# Minibinder design against nucleoside-triphosphatase DRN25_02930

The target is the archaeal nucleoside-triphosphatase DRN25_02930, or possibly one domain of it.

Target sequence: MKVLITGRPQSGKTTLCKKVFHFLQSKITIGGMITEEIRENNRRMGFKLIDLISGKTGILAHVNIKGRKIGKYYVNIENLENIGIKALERAENSDLIIIDEIGPMELLSRKFNDKVIELFSQKRDILATIHYRIKHPIKNMKDVEIYFLNEKNREQITFKVIKKFGG

Starting binder: QKPRRYTKEDWDFLERIFKELLKKHPGGSSKKAWKIMEAIMEEMNRLLDNGTEEELEEYKKEVEEEVEKMPQ

Folding the sequences together gives this model.
């Protein structure tokens, strides 16, 4: 079973992934990657990757690093590949794989994109978030349910996803 | 580790309770609803591990009554 969460920035996609992890980690094995904001003085300065199994972290993007530019952020593709892809590889034996996020920054890496397609093509449970403007073949795969998240439906969709992977 | 799993009826109960909590805590109060859900699920987990089916069903009934009494 595969669930794909989309929605505008700040719609709560990462929070949904964190709640699914929190409520289900005692019941099933969960691996994969989550992206968290890096903030200074209430300003978003960048993003960090978190490997859910190992706890390893690294900067994905930041206003003050070297890398390819996306908006105001510079992307560290090496960290995405060395931490993010490894998080997904480590998760291959988990009951649930979380992939937060499939977005413009992550898709700068062909290796990351290939790994996502590989995982979605296999019989396995996946919870992924995708940037709302991204067109991606996984959206058209069999057994993929897509939800558009907003502030009005976020809580109900989050519990529905917990129920889907918990039950 | 695979602890004892919630039944479909347990999940339907939890979803029903969460919807009621959201109604009774509208607006920015979803944090309260989630905290209550966490406490309910923690107690259900303990009863699945260390209790009887009768104790679990009694607890679920108590939860329904407590949620119904909540002001809104």
């Amino acid at each position: 079973m595969k669930v794909l969460i989309t929605g505008r920035p700040q719609s709560g996609k990462t929070t949904l992934c964190k709640k699914v992890f929190h409520f289900l980690q005692s019941k099933i094995t969960i691996g994969g990657m989550i992206t968290e904001e890096i903030r200074e003085n209430n300003r978003r300065m960048g993003f960090k990757l978190i490997d859910l199994i190992s706890g390893k972290t690294g900067i994905l993007a930041h206003v003050n690093i070297k890398g390819r530019k996306i908006g105001k952020y510079y992307v560290n593709i090496e960290n995405l590949e060395n931490i993010g892809i490894k998080a997904l590889e480590r998760a291959e034996n988990s009951d649930l794989i979380i992939i937060d996020e499939i977005g413009p920054m992550e898709l700068l890496s062909r290796k990351f994109n290939d790994k996502v397609i590989e995982l979605f093509s296999q019989k396995r449970d996946i919870l992924a978030t995708i940037h709302y403007r991204i067109k991606h073949p996984i959206k058209n795969m069999k057994d993929v349910e897509i939800y558009f998240l907003n502030e009005k439906n976020r809580e109900q969709i989050t519990f529905k996803v917990i129920k889907k992977f918990g039950g | 580790q695979k602890p004892r799993r919630y039944t479909k009826e347990d999940w339907d109960f939890l979803e029903r309770i969460f919807k009621e909590l959201l109604k009774k805590h509208p607006g920015g109060s979803s944090k309260k609803a989630w905290k209550i859900m966490e406490a309910i699920m923690e107690e259900m987990n303990r009863l699945l591990d260390n209790g009887t089916e009768e104790e679990l069903e009694e607890y679920k009934k108590e939860v329904e009554e407590e949620v119904e009494k909540m002001p809104q």

All structures and outcomes here are computed predictions, and none has been tested experimentally.

## The two helices and the N-terminal loop

With E15Q, L22Q and W34Q, the binder is predicted to grip the target far worse than the starting design, which is the first reference. The mutant has no reliable pose. In the reference, binder Trp34 lies against target Lys19, Phe23, Thr158, Phe159 and Ile162 and hydrogen-bonds to Glu155. Binder Glu15 pairs with target Lys163, and binder Leu22 rests on target Glu155 and Gln156. The glutamines probably sacrifice both nonpolar surface and charge pairing.

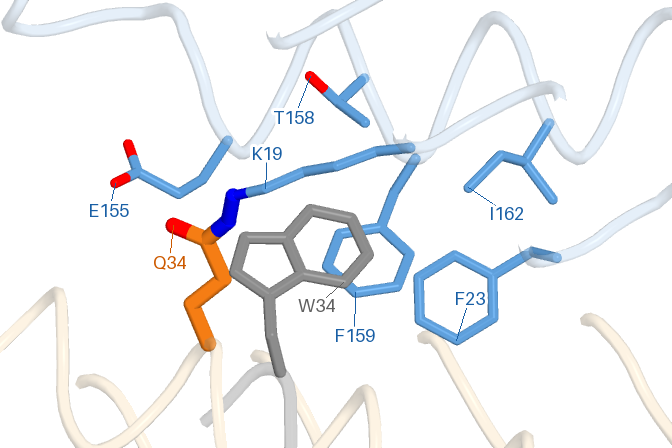
W34Q beside target Phe23, Glu155, Phe159 and Ile162, with the old side chain gray, the new one orange and target residues blue. In every panel, a dashed line is a polar contact in that particular model; the text counts only contacts that most of the models share.

The predicted consequence of K2L, P3G and K35A is stronger binding, and this mutant becomes the reference. None of the replaced residues holds a steady target contact. Now binder Leu2 packs against target Lys27 and Ile28, and Gly3 makes a backbone hydrogen bond with target Ser26, while Ala35 stays uninvolved. Binder Arg4 also gains a backbone bond to target Lys27, and Arg5 a salt bridge to target Asp95. A nonpolar anchor next to a flexible glycine may let the binder's N-terminal loop settle along the target.

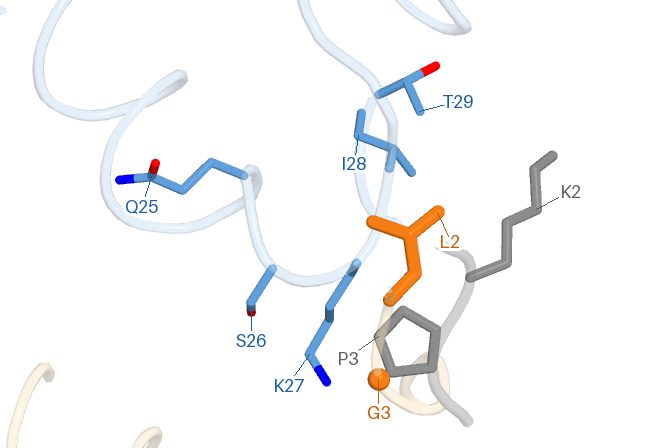
K2L and P3G near target Ser26, Lys27 and Ile28, with the old binder laid onto the new pose.

Q1F, D12E and F18L together are computed to be very unfavorable for binding, and no dependable pose emerges. In the reference, binder Gln1 only grazes target Ser26, Asp12 pairs with target Lys163, and Phe18 covers target Glu155 and Phe159. Losing the aromatic ring or lengthening the acid could each disturb helix 1.

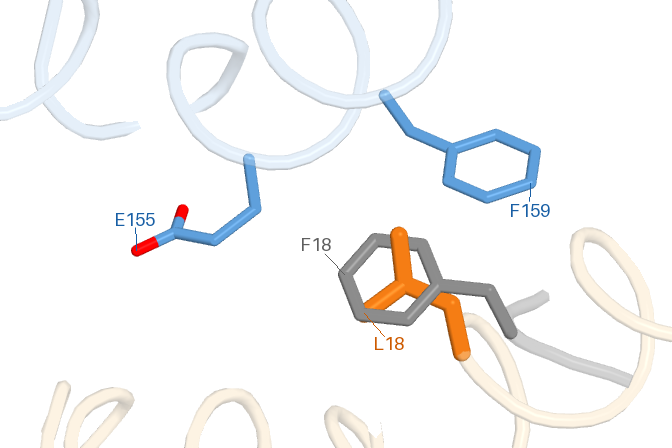
F18L beside target Glu155 and Phe159.

## The N-terminal loop and Glu15

The L2F, G3A, R5E mutant looks like a worse binder than the reference in the prediction. Binder Phe2 keeps the leucine's contacts and adds target Ser26, but Ala3 loses the backbone bond to that serine. Binder Glu5 cannot replace the arginine's salt bridge, since target Asp95 is also negative. The extra packing apparently does not offset these losses.

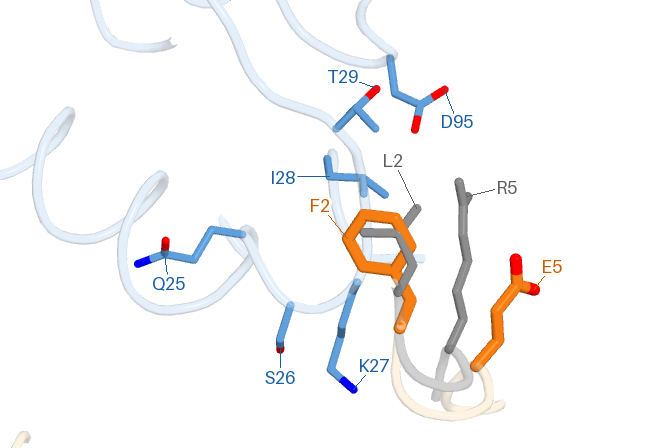
L2F and R5E near target Ser26, Lys27, Ile28 and Asp95.

With R4S, R5E and E15D, the modelled grip is weaker. Binder Ser4 retains the bond to target Lys27, as expected for a backbone interaction. Binder Glu5 again loses target Asp95, while Asp15 still pairs with target Lys163 but no longer reaches Phe159. Glutamate at position 15 seems to supply useful length as well as charge.

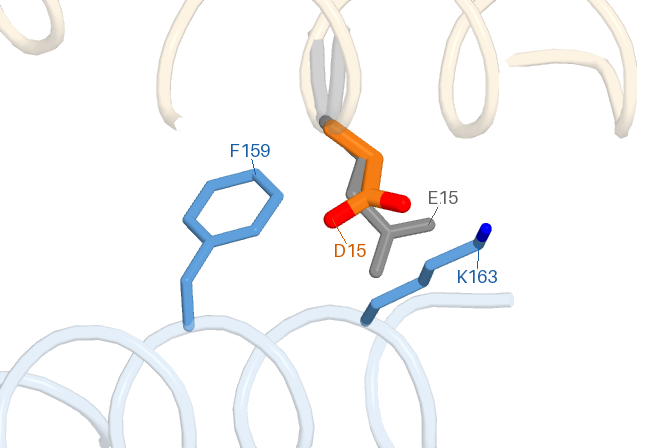
E15D beside target Phe159 and Lys163.

L2F, R4F and E15M are predicted to weaken binding sharply, leaving the pose uncertain. Methionine cannot form the salt bridge from binder Glu15 to target Lys163. The two phenylalanines also add bulk where the binder's loop meets target Lys27 and Ile28, so the cause cannot be pinned to one edit.

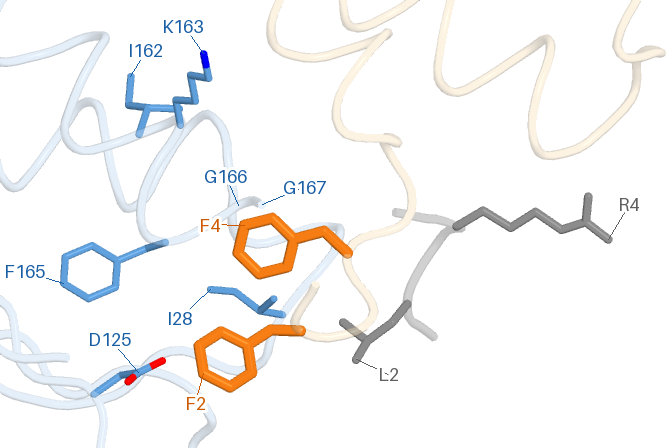
R4F and L2F laid onto the earlier design's pose, with target residues including Ile28, Lys163, Phe165 and Gly166.

## Helix 2 and the target's Lys27 loop

The computed effect of E38Y, N45T and L48V is strongly unfavorable. Binder Tyr38 still packs against target His22 and Phe23 but lacks the glutamate's hydrogen bond to His22. Binder Thr45 keeps a hydrogen bond to target Lys27, and Val48 gives up a marginal contact there. Binder Arg4 and Arg5 also lose their links to target Lys27 and Asp95, which suggests that changes in helix 2 can unsettle the N-terminal loop.

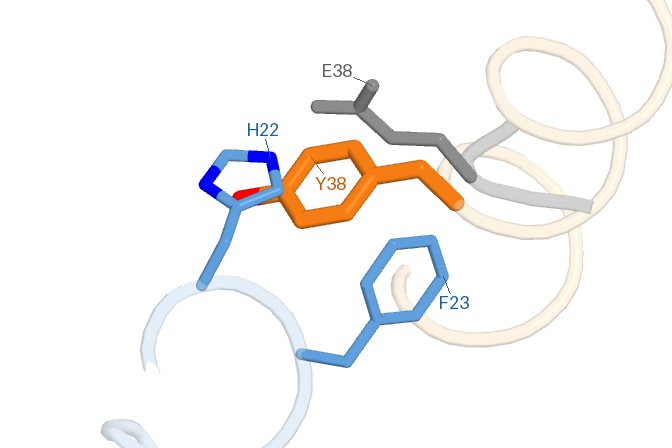
E38Y beside target His22 and Phe23.

## The binder's loops and helix 1

The R5I, D12E, S30R mutant is predicted to be a much worse binder than the reference. Binder Ile5 trades target Asp95 for contacts with Lys27 and Gly166, while the backbone bonds of binder Gly3 and Arg4 disappear. Binder Glu12 misses target Lys163 despite keeping the aspartate's charge. Binder Arg30 replaces a hydrogen bond to target Glu155 with a salt bridge, but sits near the like charge of target Arg154, which may cancel the benefit.

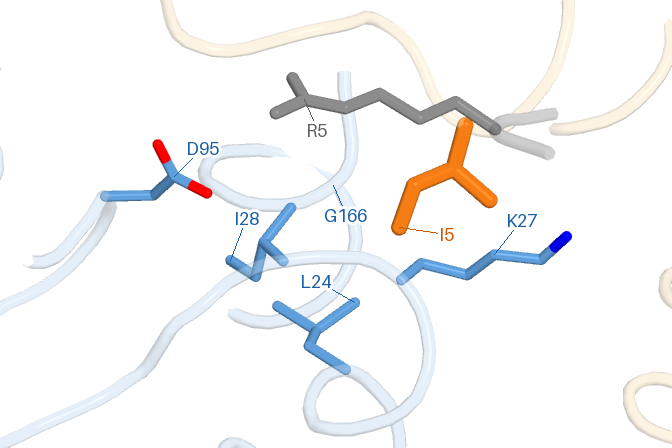
R5I among target Leu24, Lys27, Ile28, Asp95 and Gly166.

With L2M, W11Y and L22I, the expected grip is far worse. Binder Met2 and Ile22 keep their predecessors' contacts. Binder Tyr11 still touches target Lys163, Gly166 and Gly167, but loses the tryptophan's packing against Leu24, Phe159 and Ile162 and its hydrogen bond to the Gly166 backbone. The smaller ring probably underfills this hydrophobic site, and new contacts from binder Arg5 to target Lys27 and Ile28 do not compensate.

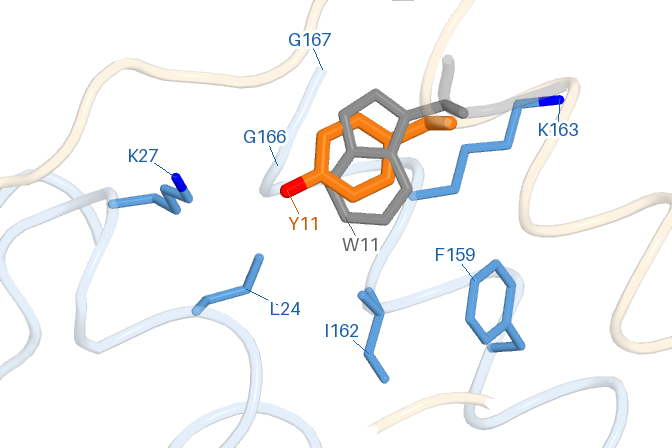
W11Y among target Leu24, Phe159, Ile162, Lys163 and Gly166.

G3D, D12G and S30Q bring a large drop in predicted binding. Binder Asp3 loses the backbone bond to target Ser26, and neighboring Leu2 and Arg5 let go of the target too. Binder Gly12 has no side chain to pair with target Lys163 and may destabilize helix 1. Binder Gln30 touches target Glu155 without the serine's hydrogen bond.

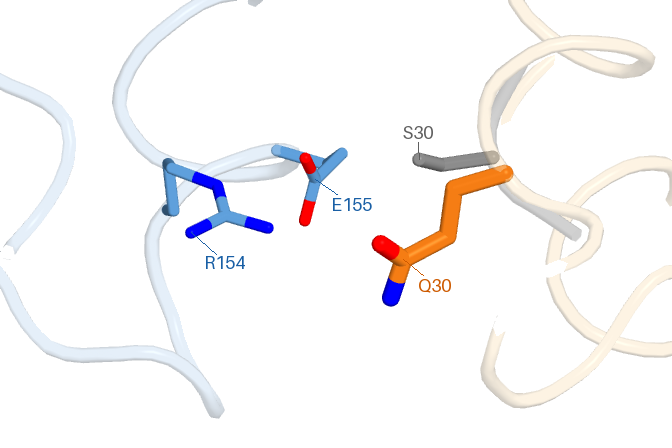
S30Q beside target Arg154 and Glu155.

For R4E, E15Y and S30Y, the predicted effect is highly unfavorable, with no trustworthy pose. Tyrosines replace the binder's acidic partner for target Lys163 and its small serine beside target Glu155. Binder position 4 bonds through its backbone, so the contacts say little about the charge reversal there.

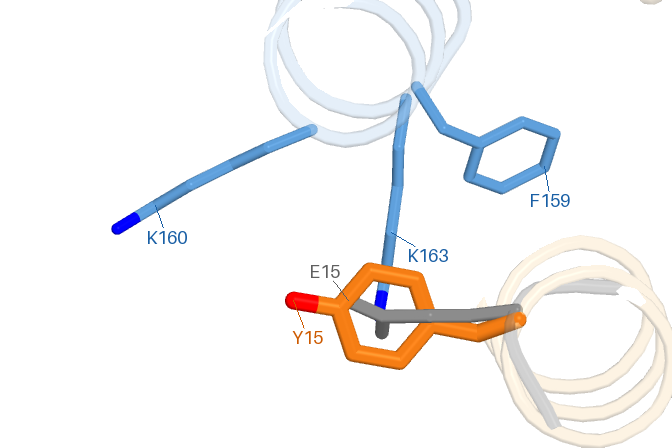
E15Y laid onto the earlier design's pose, beside target Phe159, Lys160 and Lys163.

## Around target Phe159, Glu155 and Phe23

The R4K, K31P, M37L mutant is modelled as a better binder than the reference and takes its place. Binder Lys4 preserves the backbone bond to target Lys27, Leu37 packs against target Phe159 as methionine does, and position 31 still makes no steady contact. The visible change lies between the helices, where binder Gly28 gains a backbone hydrogen bond to target Arg154 and binder Ser30 releases target Glu155. Proline at the start of helix 2 may reshape that loop, though no mutant tests it alone.

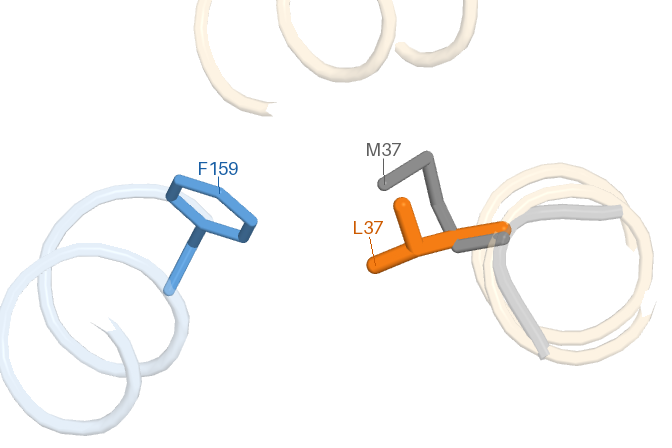
M37L beside target Phe159.

With L22R, M41L and L48I, the binder is predicted to hold the target far less well, and its placement is uncertain. In the reference, binder Leu22 lies on target Glu155 and Gln156, Met41 rests on target Phe23, and Leu48 just brushes target Lys27. Arginine might seem a natural partner for Glu155, but it gives up a compact nonpolar side chain. Branched leucine may also fit Phe23 less well than methionine.

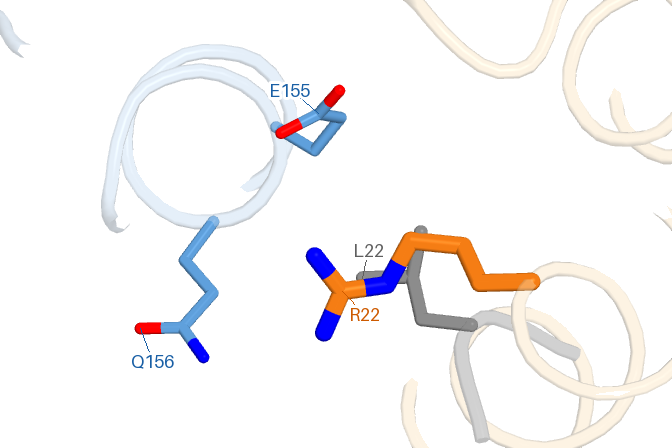
L22R beside target Glu155 and Gln156.

The computed consequence of L2K, W34L and E38M is much weaker binding. Binder Lys2 keeps its packing and adds a salt bridge to target Asp95. However, binder Leu34 touches only target Glu155 and Thr158, abandoning Lys19, Phe23, Phe159 and Ile162, and binder Met38 moves from target His22 and Phe23 to Lys19. Binder Trp11 and Asp12 lose contacts as well, so a gap at position 34 may loosen both helices.

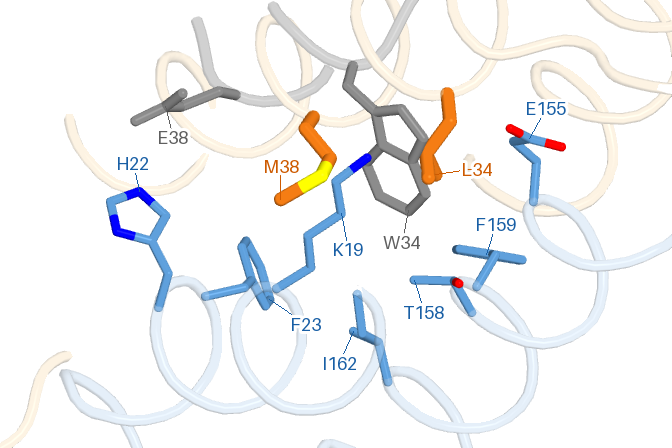
W34L and E38M among target Lys19, His22, Phe23, Glu155, Phe159 and Ile162.

R5P, E38D and M41L are predicted to be very unfavorable, and the mutant finds no convincing pose. Binder Arg5 only skims the target in this reference, but proline would constrain its loop. The shorter binder Asp38 may fall short of target His22, while Leu41 again alters the side chain facing target Phe23.

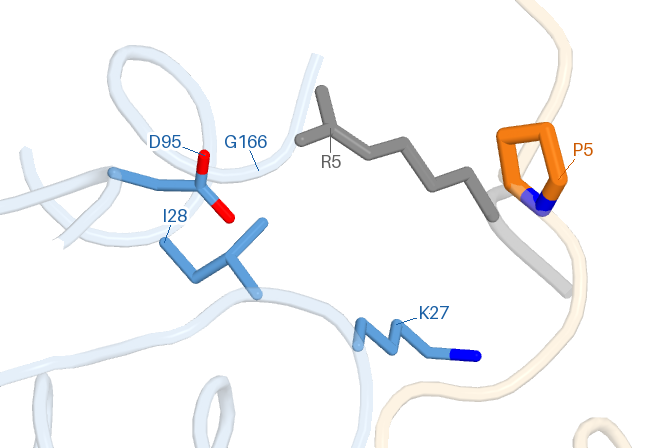
R5P laid onto the earlier design's pose, near target Lys27, Ile28, Asp95 and Gly166.

The R5E, Y6W, M41S mutant looks far worse than the reference in predicted binding. Binder Glu5 has no steady contact, while Trp6 and Ser41 still meet target Lys27 and Phe23, respectively. Binder Trp11 shifts from target Leu24 and Phe159 toward Phe23 and Lys27, and binder Lys4 loses its backbone bond. Space left by the small serine may allow this rearrangement.

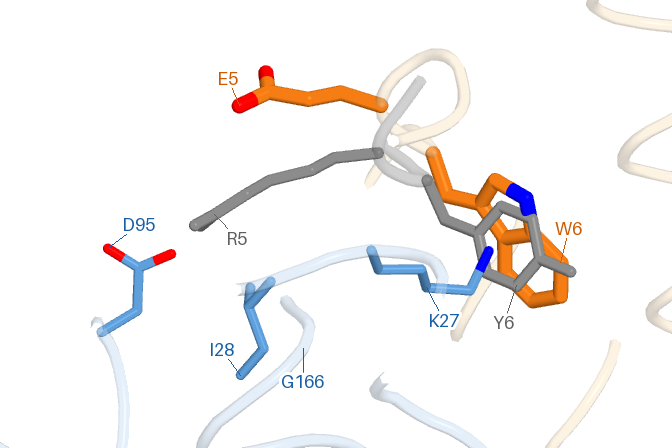
R5E and Y6W near target Lys27, Ile28, Asp95 and Gly166.

## The Trp34 site and its neighbors

With L14M, W34Q and N45D, the modelled grip is far weaker and no clear pose forms. The edits affect binder Leu14 on target Phe159, the broad footprint of binder Trp34, and the hydrogen bond from binder Asn45 to target Lys27. As in the earlier W34Q mutant, glutamine is probably too small and polar for this site.

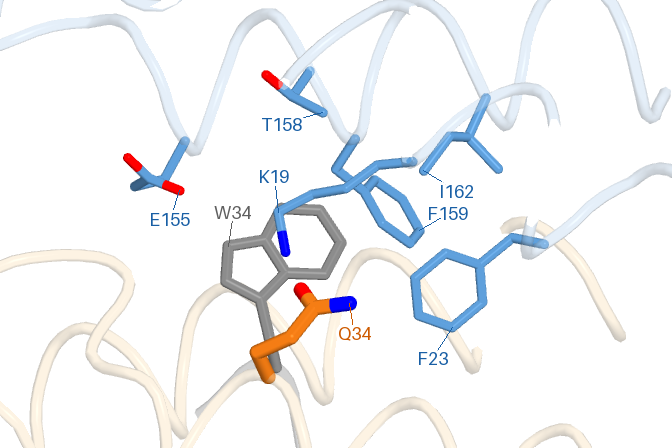
W34Q laid onto the earlier design's pose, among target Lys19, Phe23, Glu155, Phe159 and Ile162.

K4R, W34F and E38L weaken predicted binding. Binder Arg4 keeps the backbone bond to target Lys27. Binder Phe34 retains target Lys19, Glu155 and Thr158, but loses Phe23, Phe159, Ile162 and the hydrogen bond to Glu155. Binder Leu38 touches target Lys19 and Phe23 but leaves His22. The drop is smaller than in the mutants with leucine or glutamine at position 34, hinting that an aromatic ring is a partial substitute, although the accompanying edits differ.

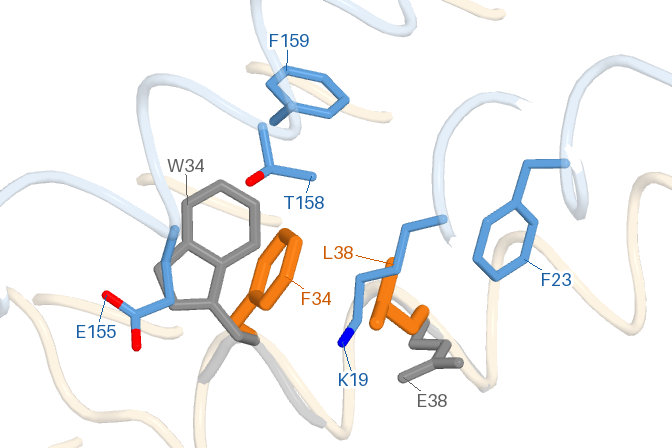
W34F and E38L near target Lys19, Phe23, Glu155, Thr158 and Phe159, with the old binder laid onto the new pose.

## What the target wants

The best design overall carries K2L, P3G, R4K, K31P, K35A and M37L. It is predicted to bind better than the start, with a confidently modelled interface.

Final binder: QLGKRYTKEDWDFLERIFKELLKKHPGGSSPKAWAILEAIMEEMNRLLDNGTEEELEEYKKEVEEEVEKMPQ

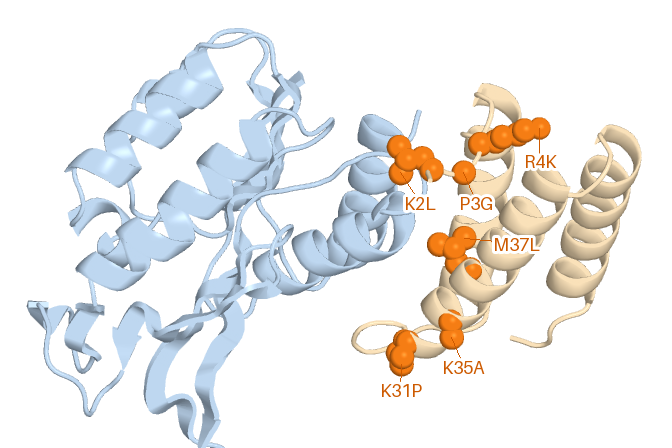
The final complex, with the target pale blue, the binder pale orange and side chains that differ from the start as orange spheres.

The predictions favor tryptophans at binder positions 11 and 34, each combining broad hydrophobic packing with a hydrogen bond. Around them, nonpolar binder Leu14, Phe18 and Leu37 cover target Phe159, Met41 covers target Phe23, and Leu22 rests on target Glu155 and Gln156.

At the edges, they favor binder Asp12 and Glu15 facing target Lys163, Glu38 facing target His22, and Asn45 facing target Lys27. The N-terminal loop does best with leucine at 2, glycine at 3 and backbone bonds to target Ser26 and Lys27. Proline at binder position 31 accompanies a further backbone bond, from Gly28 to target Arg154.

The predictions disfavor mutants that shrink either tryptophan, change the length or charge of those acids, replace Gly3 or Met41, or put glutamate at position 5. Because every mutant combines edits, these preferences are inferences from shared patterns.